# Reshaping a minibinder against an S26 signal peptidase

Target, an S26 family signal peptidase from an Actinomycetota bacterium: MLPRSFKLRRFVVADRSMEPALVGGQAVIATRRGTAEPGQIRIFEHPLRPGFWLIKRVERIPETGRMWVLSDNRSLSTTDSRELGTVPIDGSYRVLCALPTWLVRIDSAPERP

Starting binder, 66 residues: NPFLSQEELADFNIPNVAKGFKVLVPRLDEARKAGDEKSFEATFKLYKGLFVYMDDLNEYFEAQEQ

Folding the sequences together gives this model.
Amino acid sequence: MLPRSFKLRRFVVADRSMEPALVGGQAVIATRRGTAEPGQIRIFEHPLRPGFWLIKRVERIPETGRMWVLSDNRSLSTTDSRELGTVPIDGSYRVLCALPTWLVRIDSAPERP
Amino acid sequence: NPFLSQEELADFNIPNVAKGFKVLVPRLDEARKAGDEKSFEATFKLYKGLFVYMDDLNEYFEAQEQ
């Protein structure tokens, strides 16, 4: 995969699927730069719901250009590769770091469309 | 750096953005907990500056595609 953009972006974490690593109300800084590797947390568009973004952990890369991703929170039934199968790496973002909820509230978190 | 490709510049600058947040966020938390409004305000300006830097990097990389 040859990324055409190195875009850096802020995303707001909206659900509990990545607990305890990420909690709802946090923001993450993420990039489209680089290849996917197991252990990364990545953000990708739901393959059947345009505009609906998911955040999951890469468990494995079973074939070039696709990843098998799982929720960290095992106590919830959440959408991941067990339901979706492999998902495309292209167009996804790798999480670089997270911002705590108190700071997101002060910073007037990015408006949703 | 006169010899760096676009990929090498991204490899240099993108991790530096992440490091910047990792330095500034704890400083904001310390100033907040201490009630040090002046230190908080000064550090918060640097924190917001990281988002300006991110925008600048995004614009630079997009311009190279045109």
């Amino acid at each position: 995969m040859l990324p055409r953009s190195f875009k850096l972006r802020r995303f707001v974490v909206a659900d509990r699927s990545m607990e305890p690593a990420l909690v709802g109300g946090q923001a993450v800084i993420a990039t489209r730069r680089g290849t996917a590797e197991p252990g990364q947390i990545r953000i990708f568009e739901h393959p059947l719901r345009p505009g609906f973004w998911l955040i999951k952990r890469v468990e494995r890369i079973p074939e070039t250009g696709r990843m098998w991703v799982l929720s960290d929170n095992r106590s919830l039934s959440t959408t991941d590769s067990r339901e979706l199968g492999t998902v495309p790496i292209d167009g996804s973002y790798r999480v670089l770091c997270a911002l705590p909820t108190w700071l997101v509230r002060i910073d007037s978190a990015p408006e949703r469309p | 750096n006169p010899f760096l490709s676009q990929e090498e510049l991204a490899d240099f600058n993108i991790p530096n953005v992440a490091k910047g947040f990792k330095v500034l966020v704890p400083r904001l938390d310390e100033a907040r907990k201490a009630g040090d409004e002046k230190s908080f305000e000064a550090t918060f300006k640097l924190y917001k500056g990281l988002f300006v830097y991110m925008d600048d990097l995004n614009e630079y990389f997009e311009a190279q595609e045109q």

The binder lays two helices across a largely hydrophobic site. On the target, this runs from loop residue Phe6, over strand residues Leu8, Ile29 and Leu96, to a helix bearing Trp102 and Leu103, with Arg33 and Asp107 supplying charges.

All structures and binding effects here are computed, not measured. Each variant is compared with the working design, the best so far.

## 1. Q6W/I14Y/Y47W

In helix 1, Gln6 touches target Phe6, and Ile14 nestles among target Phe6, Leu8, Thr31, Arg33 and Leu96. In helix 2, Tyr47 meets target Leu99, Leu103 and Asp107.

The variant is predicted to diminish binding sharply. Trp6 and Tyr14 both lose target Phe6, while Trp47 still hydrogen-bonds to Asp107. The larger rings may fit poorly, and the starting binder remains the working design.

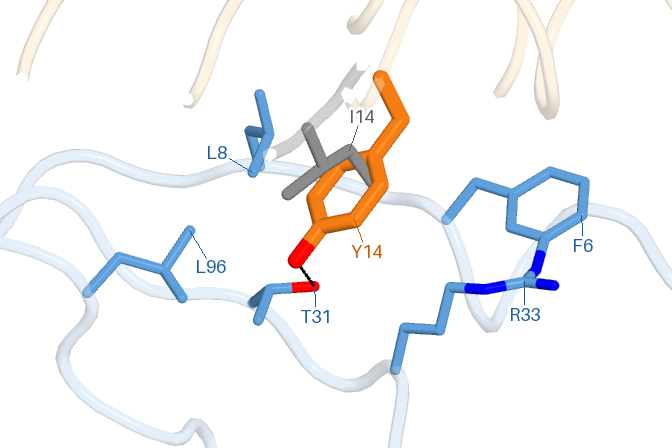
I14Y (old side chain gray, new orange) with target Phe6, Leu8, Thr31, Arg33 and Leu96 in blue. Only one of the repeated predictions is pictured each time, with dashes for its possible hydrogen bonds; the text follows the consensus of the predictions, so the two can differ.

## 2. E7S/M54Y/F61L

Glu7 and Phe61 flank target Phe6, while Met54 lies against target Leu8, Arg9 and Ile29.

Predicted binding diminishes. The binder shifts, Tyr54 hydrogen-bonds to target Thr31, and neither smaller side chain holds Phe6. Binder Asp11 also loses its salt bridge to target Arg33, so the new bond probably cannot repay the losses.

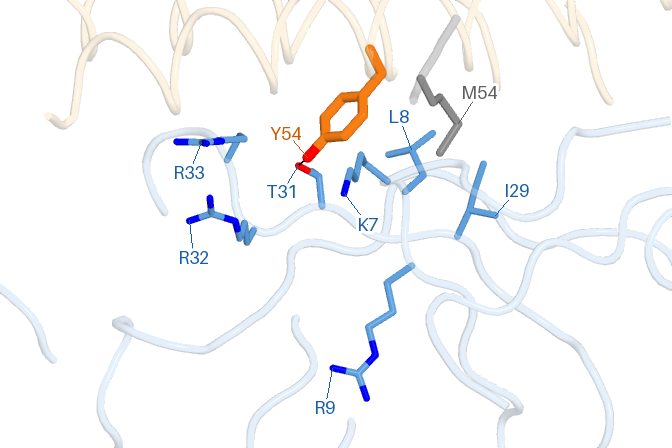
M54Y with target Leu8, Arg9, Ile29 and Thr31.

## 3. M54W/L57F

Met54, on the target's strands, and Leu57, which grazes target Leu8, both become aromatic.

This is predicted to diminish binding greatly. The binder moves, Trp54 retains only target Leu8, and binder Asn58 loses its hydrogen bond to that residue's backbone. Flexible methionine may follow this surface better than a rigid ring.

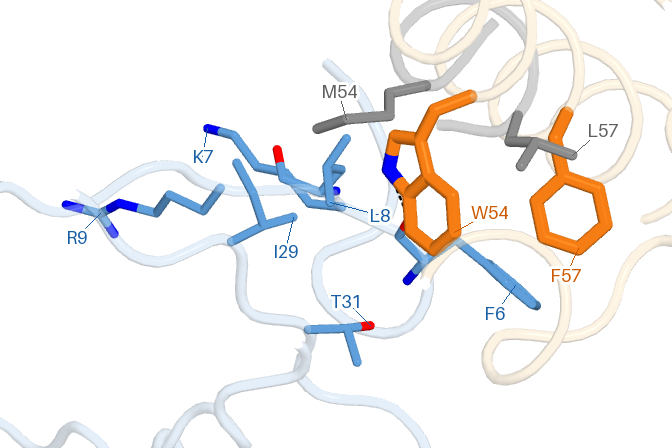
M54W/L57F with target Phe6, Leu8, Arg9 and Ile29.

## 4. A18K/L28H

Ala18 rests on target Leu96, and Leu28 on target Leu103.

Predicted binding falls steeply. Lys18 still reaches Leu96, but His28 trades Leu103 for target Trp102, which binder Phe40 no longer touches. Polar groups likely suit these leucines poorly.

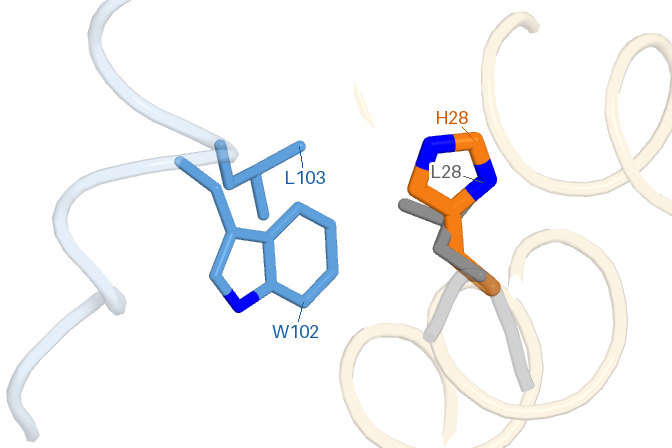
L28H with target Trp102 and Leu103.

## 5. D29W/N58Y

Asp29 leans on target Trp102. Asn58 touches target Lys7 and Leu8, hydrogen-bonding to the Leu8 backbone.

The pair is predicted to diminish binding severely. Trp29 adds no partner, and Tyr58 contacts target Leu2 and Lys7 without the hydrogen bond. A short amide seems better shaped for the strand's edge.

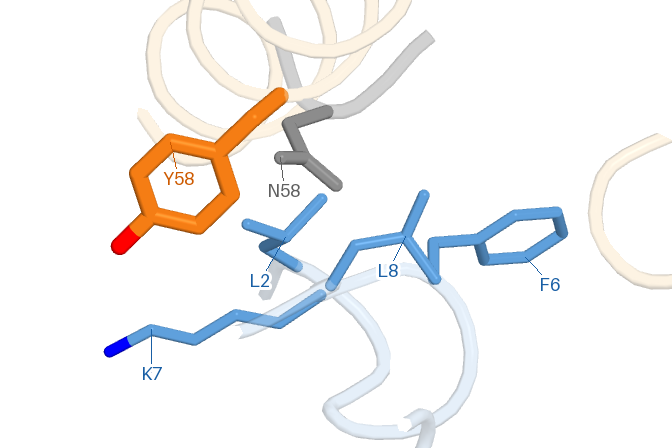
N58Y with target Leu2, Phe6, Lys7 and Leu8.

## 6. F44M/N58H

Phe44 covers target Leu103 and Ile106, while Asn58 bonds to the target's Leu8 backbone.

A large drop in binding is predicted. In a shifted pose, Met44 only brushes Leu103, and His58 sits by target Ser5, Phe6 and Lys7 without that bond. Loosening both ends of helix 2 may let it slide.

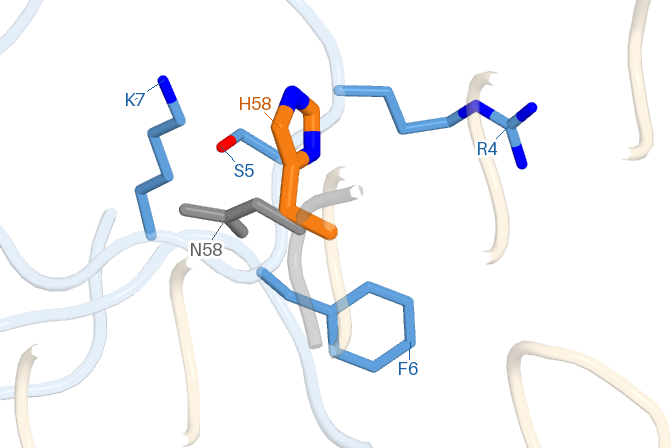
N58H with target Ser5, Phe6 and Lys7, the old binder overlaid on the new pose.

## 7. L57A/N58V

Leu57 and Asn58, both beside target Leu8, become small hydrophobic residues.

Binding is predicted to diminish. The binder resettles, with the Val58 backbone hydrogen-bonding to the backbones of target Arg10 and Val12. Binder Phe51 leaves target Ile29 and binder Phe61 leaves target Phe6, which may outweigh the new bonds.

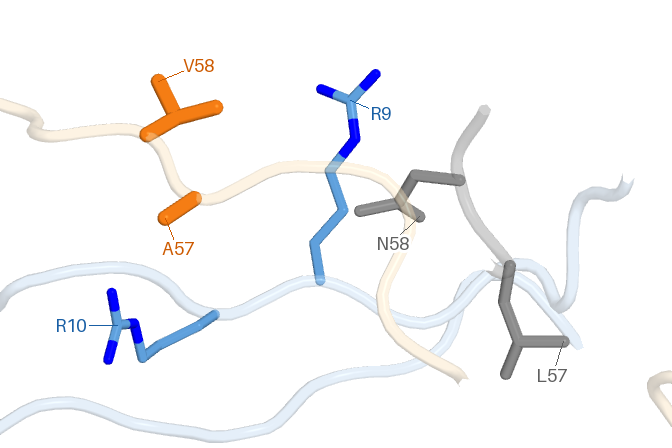
N58V/L57A with target Arg9 and Arg10, the old binder overlaid on the new pose.

## 8. R32Y/F44L

Both edits face the target's helix, where binder Arg32 meets Trp102 and binder Phe44 spans Leu103 and Ile106.

Modelled binding weakens. Tyr32 hardly reaches Trp102, Leu44 keeps only Ile106, and binder Lys48 loses its salt bridge to target Asp107. Leucine may be too small to replace the ring.

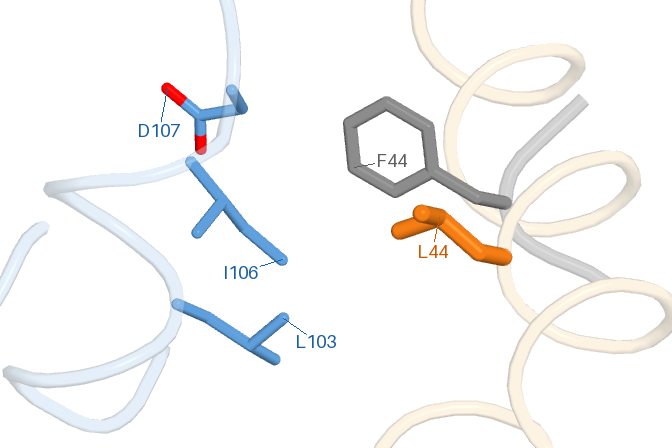
F44L with target Leu103, Ile106 and Asp107.

## 9. I14L/R32I/F61Y

Ile14 sits between the target's Phe6 and Leu96, Arg32 touches target Trp102, and Phe61 touches target Phe6.

The trio is predicted to diminish binding. Ile32 and Tyr61 keep their partners, but Leu14 misses Leu96 and binder Phe40 slips off Trp102. Shape may matter here even when hydrophobicity is preserved.

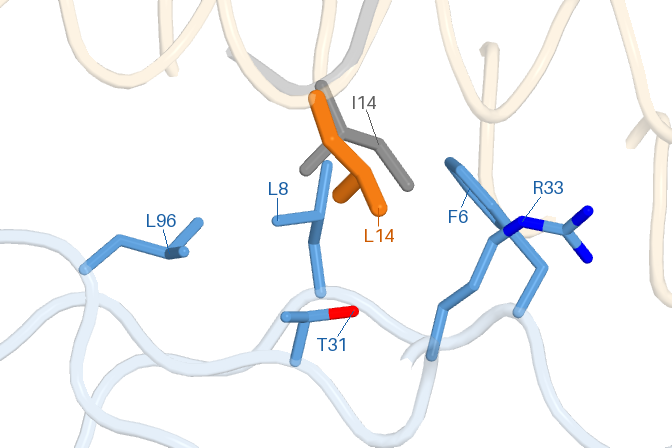
I14L with target Phe6, Leu8, Thr31, Arg33 and Leu96.

## 10. A10V/D29Y/Y47W

Three side chains grow: Ala10 by target Phe6 and Arg33, Asp29 by target Trp102, and Tyr47 by target Leu99, Leu103 and Asp107.

Predicted binding diminishes drastically. No reliable pose emerges, so contacts cannot explain why.

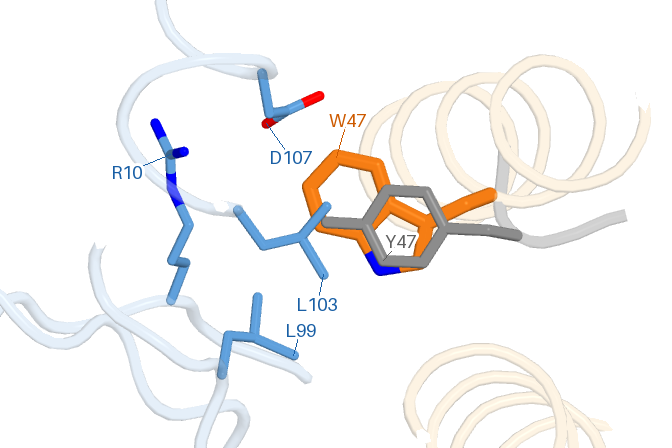
Y47W with target Arg10, Leu99, Leu103 and Asp107.

## 11. I14V/F21Y/K48D

Ile14 shrinks beside target Leu8, and Phe21 gains a hydroxyl among target Ile29, Cys97 and Leu99. Lys48, paired with target Asp107, reverses its charge.

The computed effect is diminished binding. Val14 and Tyr21 keep their partners, while Asp48 pairs with target Arg112 instead. Binder Phe51, Met54 and Asn58 lose some packing, perhaps a sign that helix 2 sits less snugly.

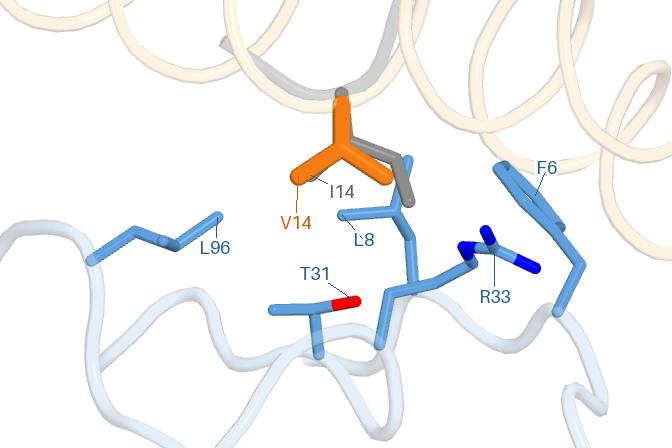
I14V with target Phe6, Leu8, Thr31, Arg33 and Leu96.

## 12. A10Q/A18V/Q64K

Ala10 touches target Phe6 and Arg33, Ala18 touches target Leu96, and Gln64 has no lasting target contact.

The variant is predicted to boost binding and becomes the working design. Gln10 keeps both partners and hydrogen-bonds to Arg33, Val18 stays on Leu96, and Lys64 remains free. Binder Glu65 gains a hydrogen bond to target Ser5, though binder Ile14 loses target Leu8. The added bonds and valine's larger nonpolar surface may all contribute.

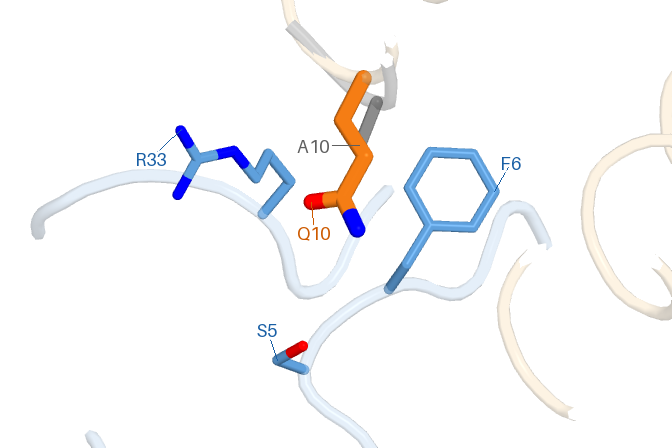
A10Q with target Ser5, Phe6 and Arg33.

## 13. P15K/N16K

Pro15 and Asn16 lie in helix 1, neither in steady contact with the target.

The edits are predicted to boost binding, and both join the working design. Neither lysine engages the target, but binder Ile14 regains target Leu8. Lysine favors helices more than proline or asparagine does, so the benefit may come from a steadier helix.

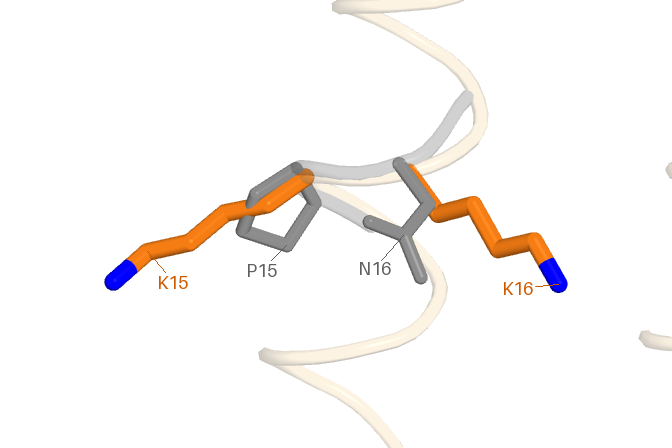
P15K/N16K, with no target residue near enough to draw.

## 14. E7P/E62K

In the working design, Glu7 touches target Arg33, and Glu62 forms a salt bridge with target Arg4.

Predicted binding is essentially unchanged, and the edits are not kept. The Pro7 backbone hydrogen-bonds to Arg33, while Lys62 leaves the target. Either the bridge matters little or its loss is offset.

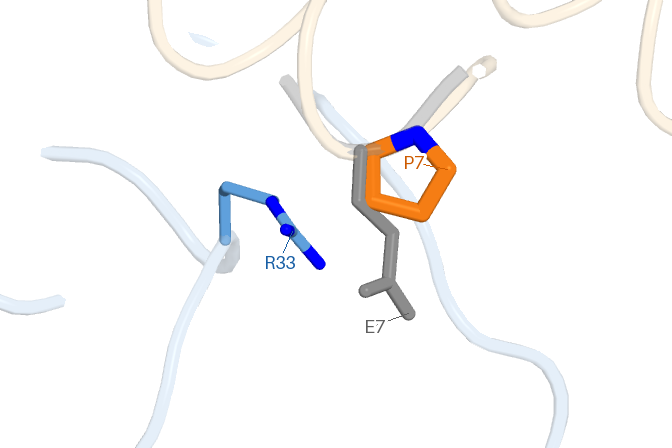
E7P with target Arg33.

## 15. Q10L/F40N/L57D

Gln10 hydrogen-bonds to target Arg33, Phe40 rests on target Trp102, and Leu57 now meets target Phe6.

These edits are predicted to diminish binding heavily. The binder shifts, Leu10 cannot make the side-chain bond, and Asn40 and Asp57 leave their aromatic partners. Each replacement appears mismatched in polarity.

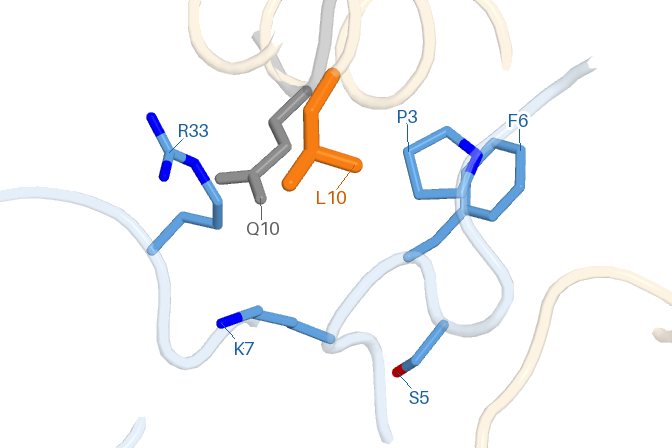
Q10L with target Phe6, Lys7 and Arg33.

## 16. V25F/R32Q/E62I

Val25 fits against target Pro100 and Leu103, Arg32 meets target Trp102, and Glu62 pairs with target Arg4.

Predicted binding drops sharply, although Phe25 additionally reaches target Ala98 and Leu99. Gln32 stays on Trp102, and Ile62 touches Arg4 without a salt bridge. Since variant 14 tolerates losing that bridge, crowding by Phe25 or the loss of binder Arg32 seems likelier to be responsible.

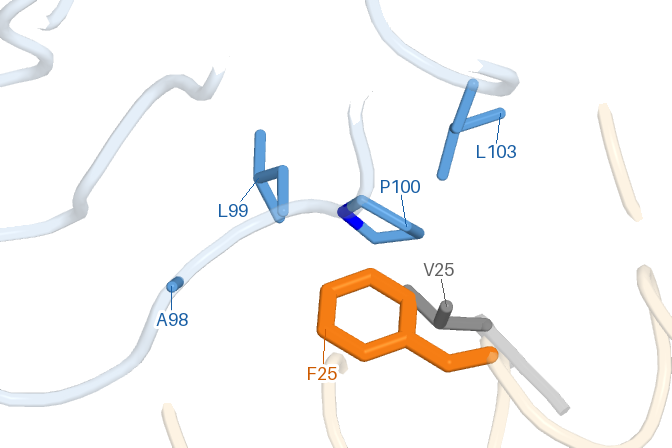
V25F with target Ala98, Leu99, Pro100 and Leu103.

## 17. F40Q/M54Y

Phe40 contacts target Trp102, and Met54 spans target Leu8, Arg9 and Ile29.

Binding is expected to diminish. Gln40 loses Trp102, and Tyr54 keeps only Leu8. As in earlier variants, a polar residue at 40 and a ring at 54 seem poor substitutes.

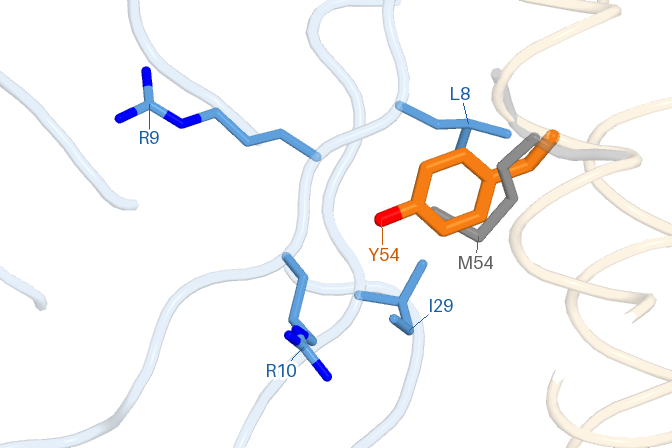
M54Y with target Leu8, Arg9, Arg10 and Ile29.

## 18. I14M/E62H

Ile14 touches target Phe6, Leu8, Thr31, Arg33 and Leu96, while Glu62 pairs with target Arg4.

Predicted binding holds about level, and the working design stays. Met14 retains only Thr31 and Leu96, and His62 disengages. The contacts do not explain why these losses cost so little.

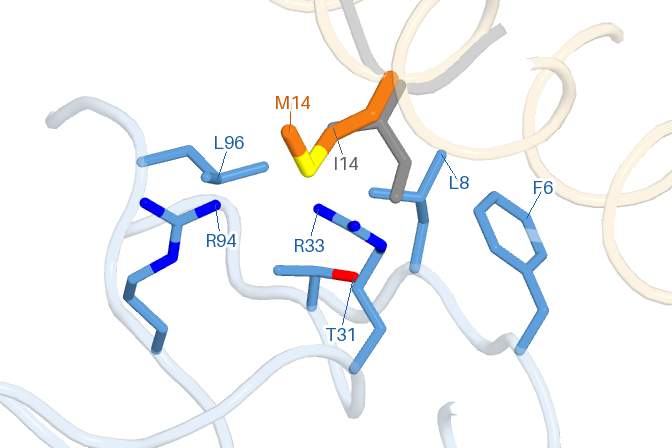
I14M with target Phe6, Leu8, Thr31, Arg33 and Leu96.

## 19. Q10D/R32M/K48Y

Gln10 hydrogen-bonds to target Arg33, Arg32 lies on target Trp102, and Lys48 pairs with target Asp107.

The variant is predicted to diminish binding greatly. Asp10 gains a salt bridge to Arg33 and Met32 still touches Trp102, but Tyr48 loses the target. The new bridge may not compensate for the broken one, or for removing arginine's charge from beside the tryptophan ring.

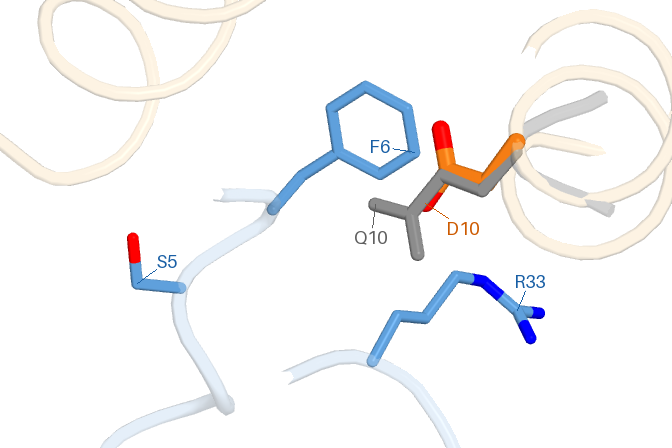
Q10D with target Ser5, Phe6 and Arg33.

## What the predictions favor

Variant 13 is the best overall. It carries A10Q/P15K/N16K/A18V/Q64K and is predicted to bind much more strongly than the start, with a confidently modelled interface.

Final binder: NPFLSQEELQDFNIKKVVKGFKVLVPRLDEARKAGDEKSFEATFKLYKGLFVYMDDLNEYFEAKEQ

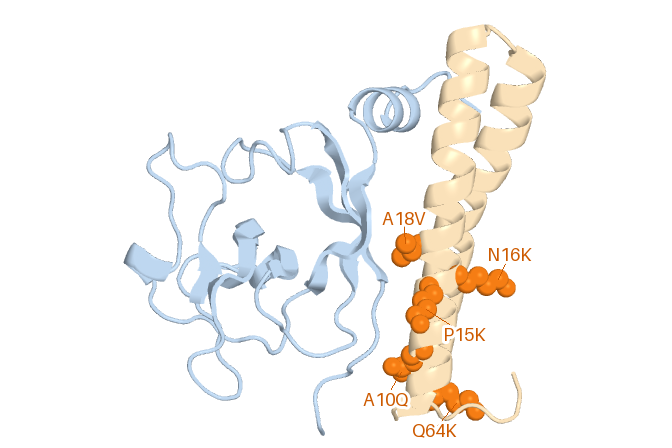
The final complex, target pale blue and binder pale orange, with changed side chains as orange spheres.

Because edits always come in groups, preferences at single positions are inferences.

The predictions favor a closely fitted hydrophobic core. Binder Ile14, Val18, Phe21, Phe51 and Met54 cover the target's strands, and Phe61 meets its Phe6. Binder Val25, Leu28, Phe40 and Phe44 hold the target's helix and adjoining Pro100, with Arg32 against Trp102.

Around that core, they favor specific polar partners: binder Gln10 and Asp11 for target Arg33, Tyr47 and Lys48 for target Asp107, and Asn58 for the target's Leu8 backbone. Helix-friendly residues at binder positions 15 and 16 appear to help indirectly, while 7 and 62 seem tolerant, and 14 accepts methionine in one variant.

They disfavor new or larger rings at binder positions 14, 25, 29, 47, 54 and 58, polar replacements at 28 and 40, and giving up Arg32, Phe44, Lys48 or Asn58.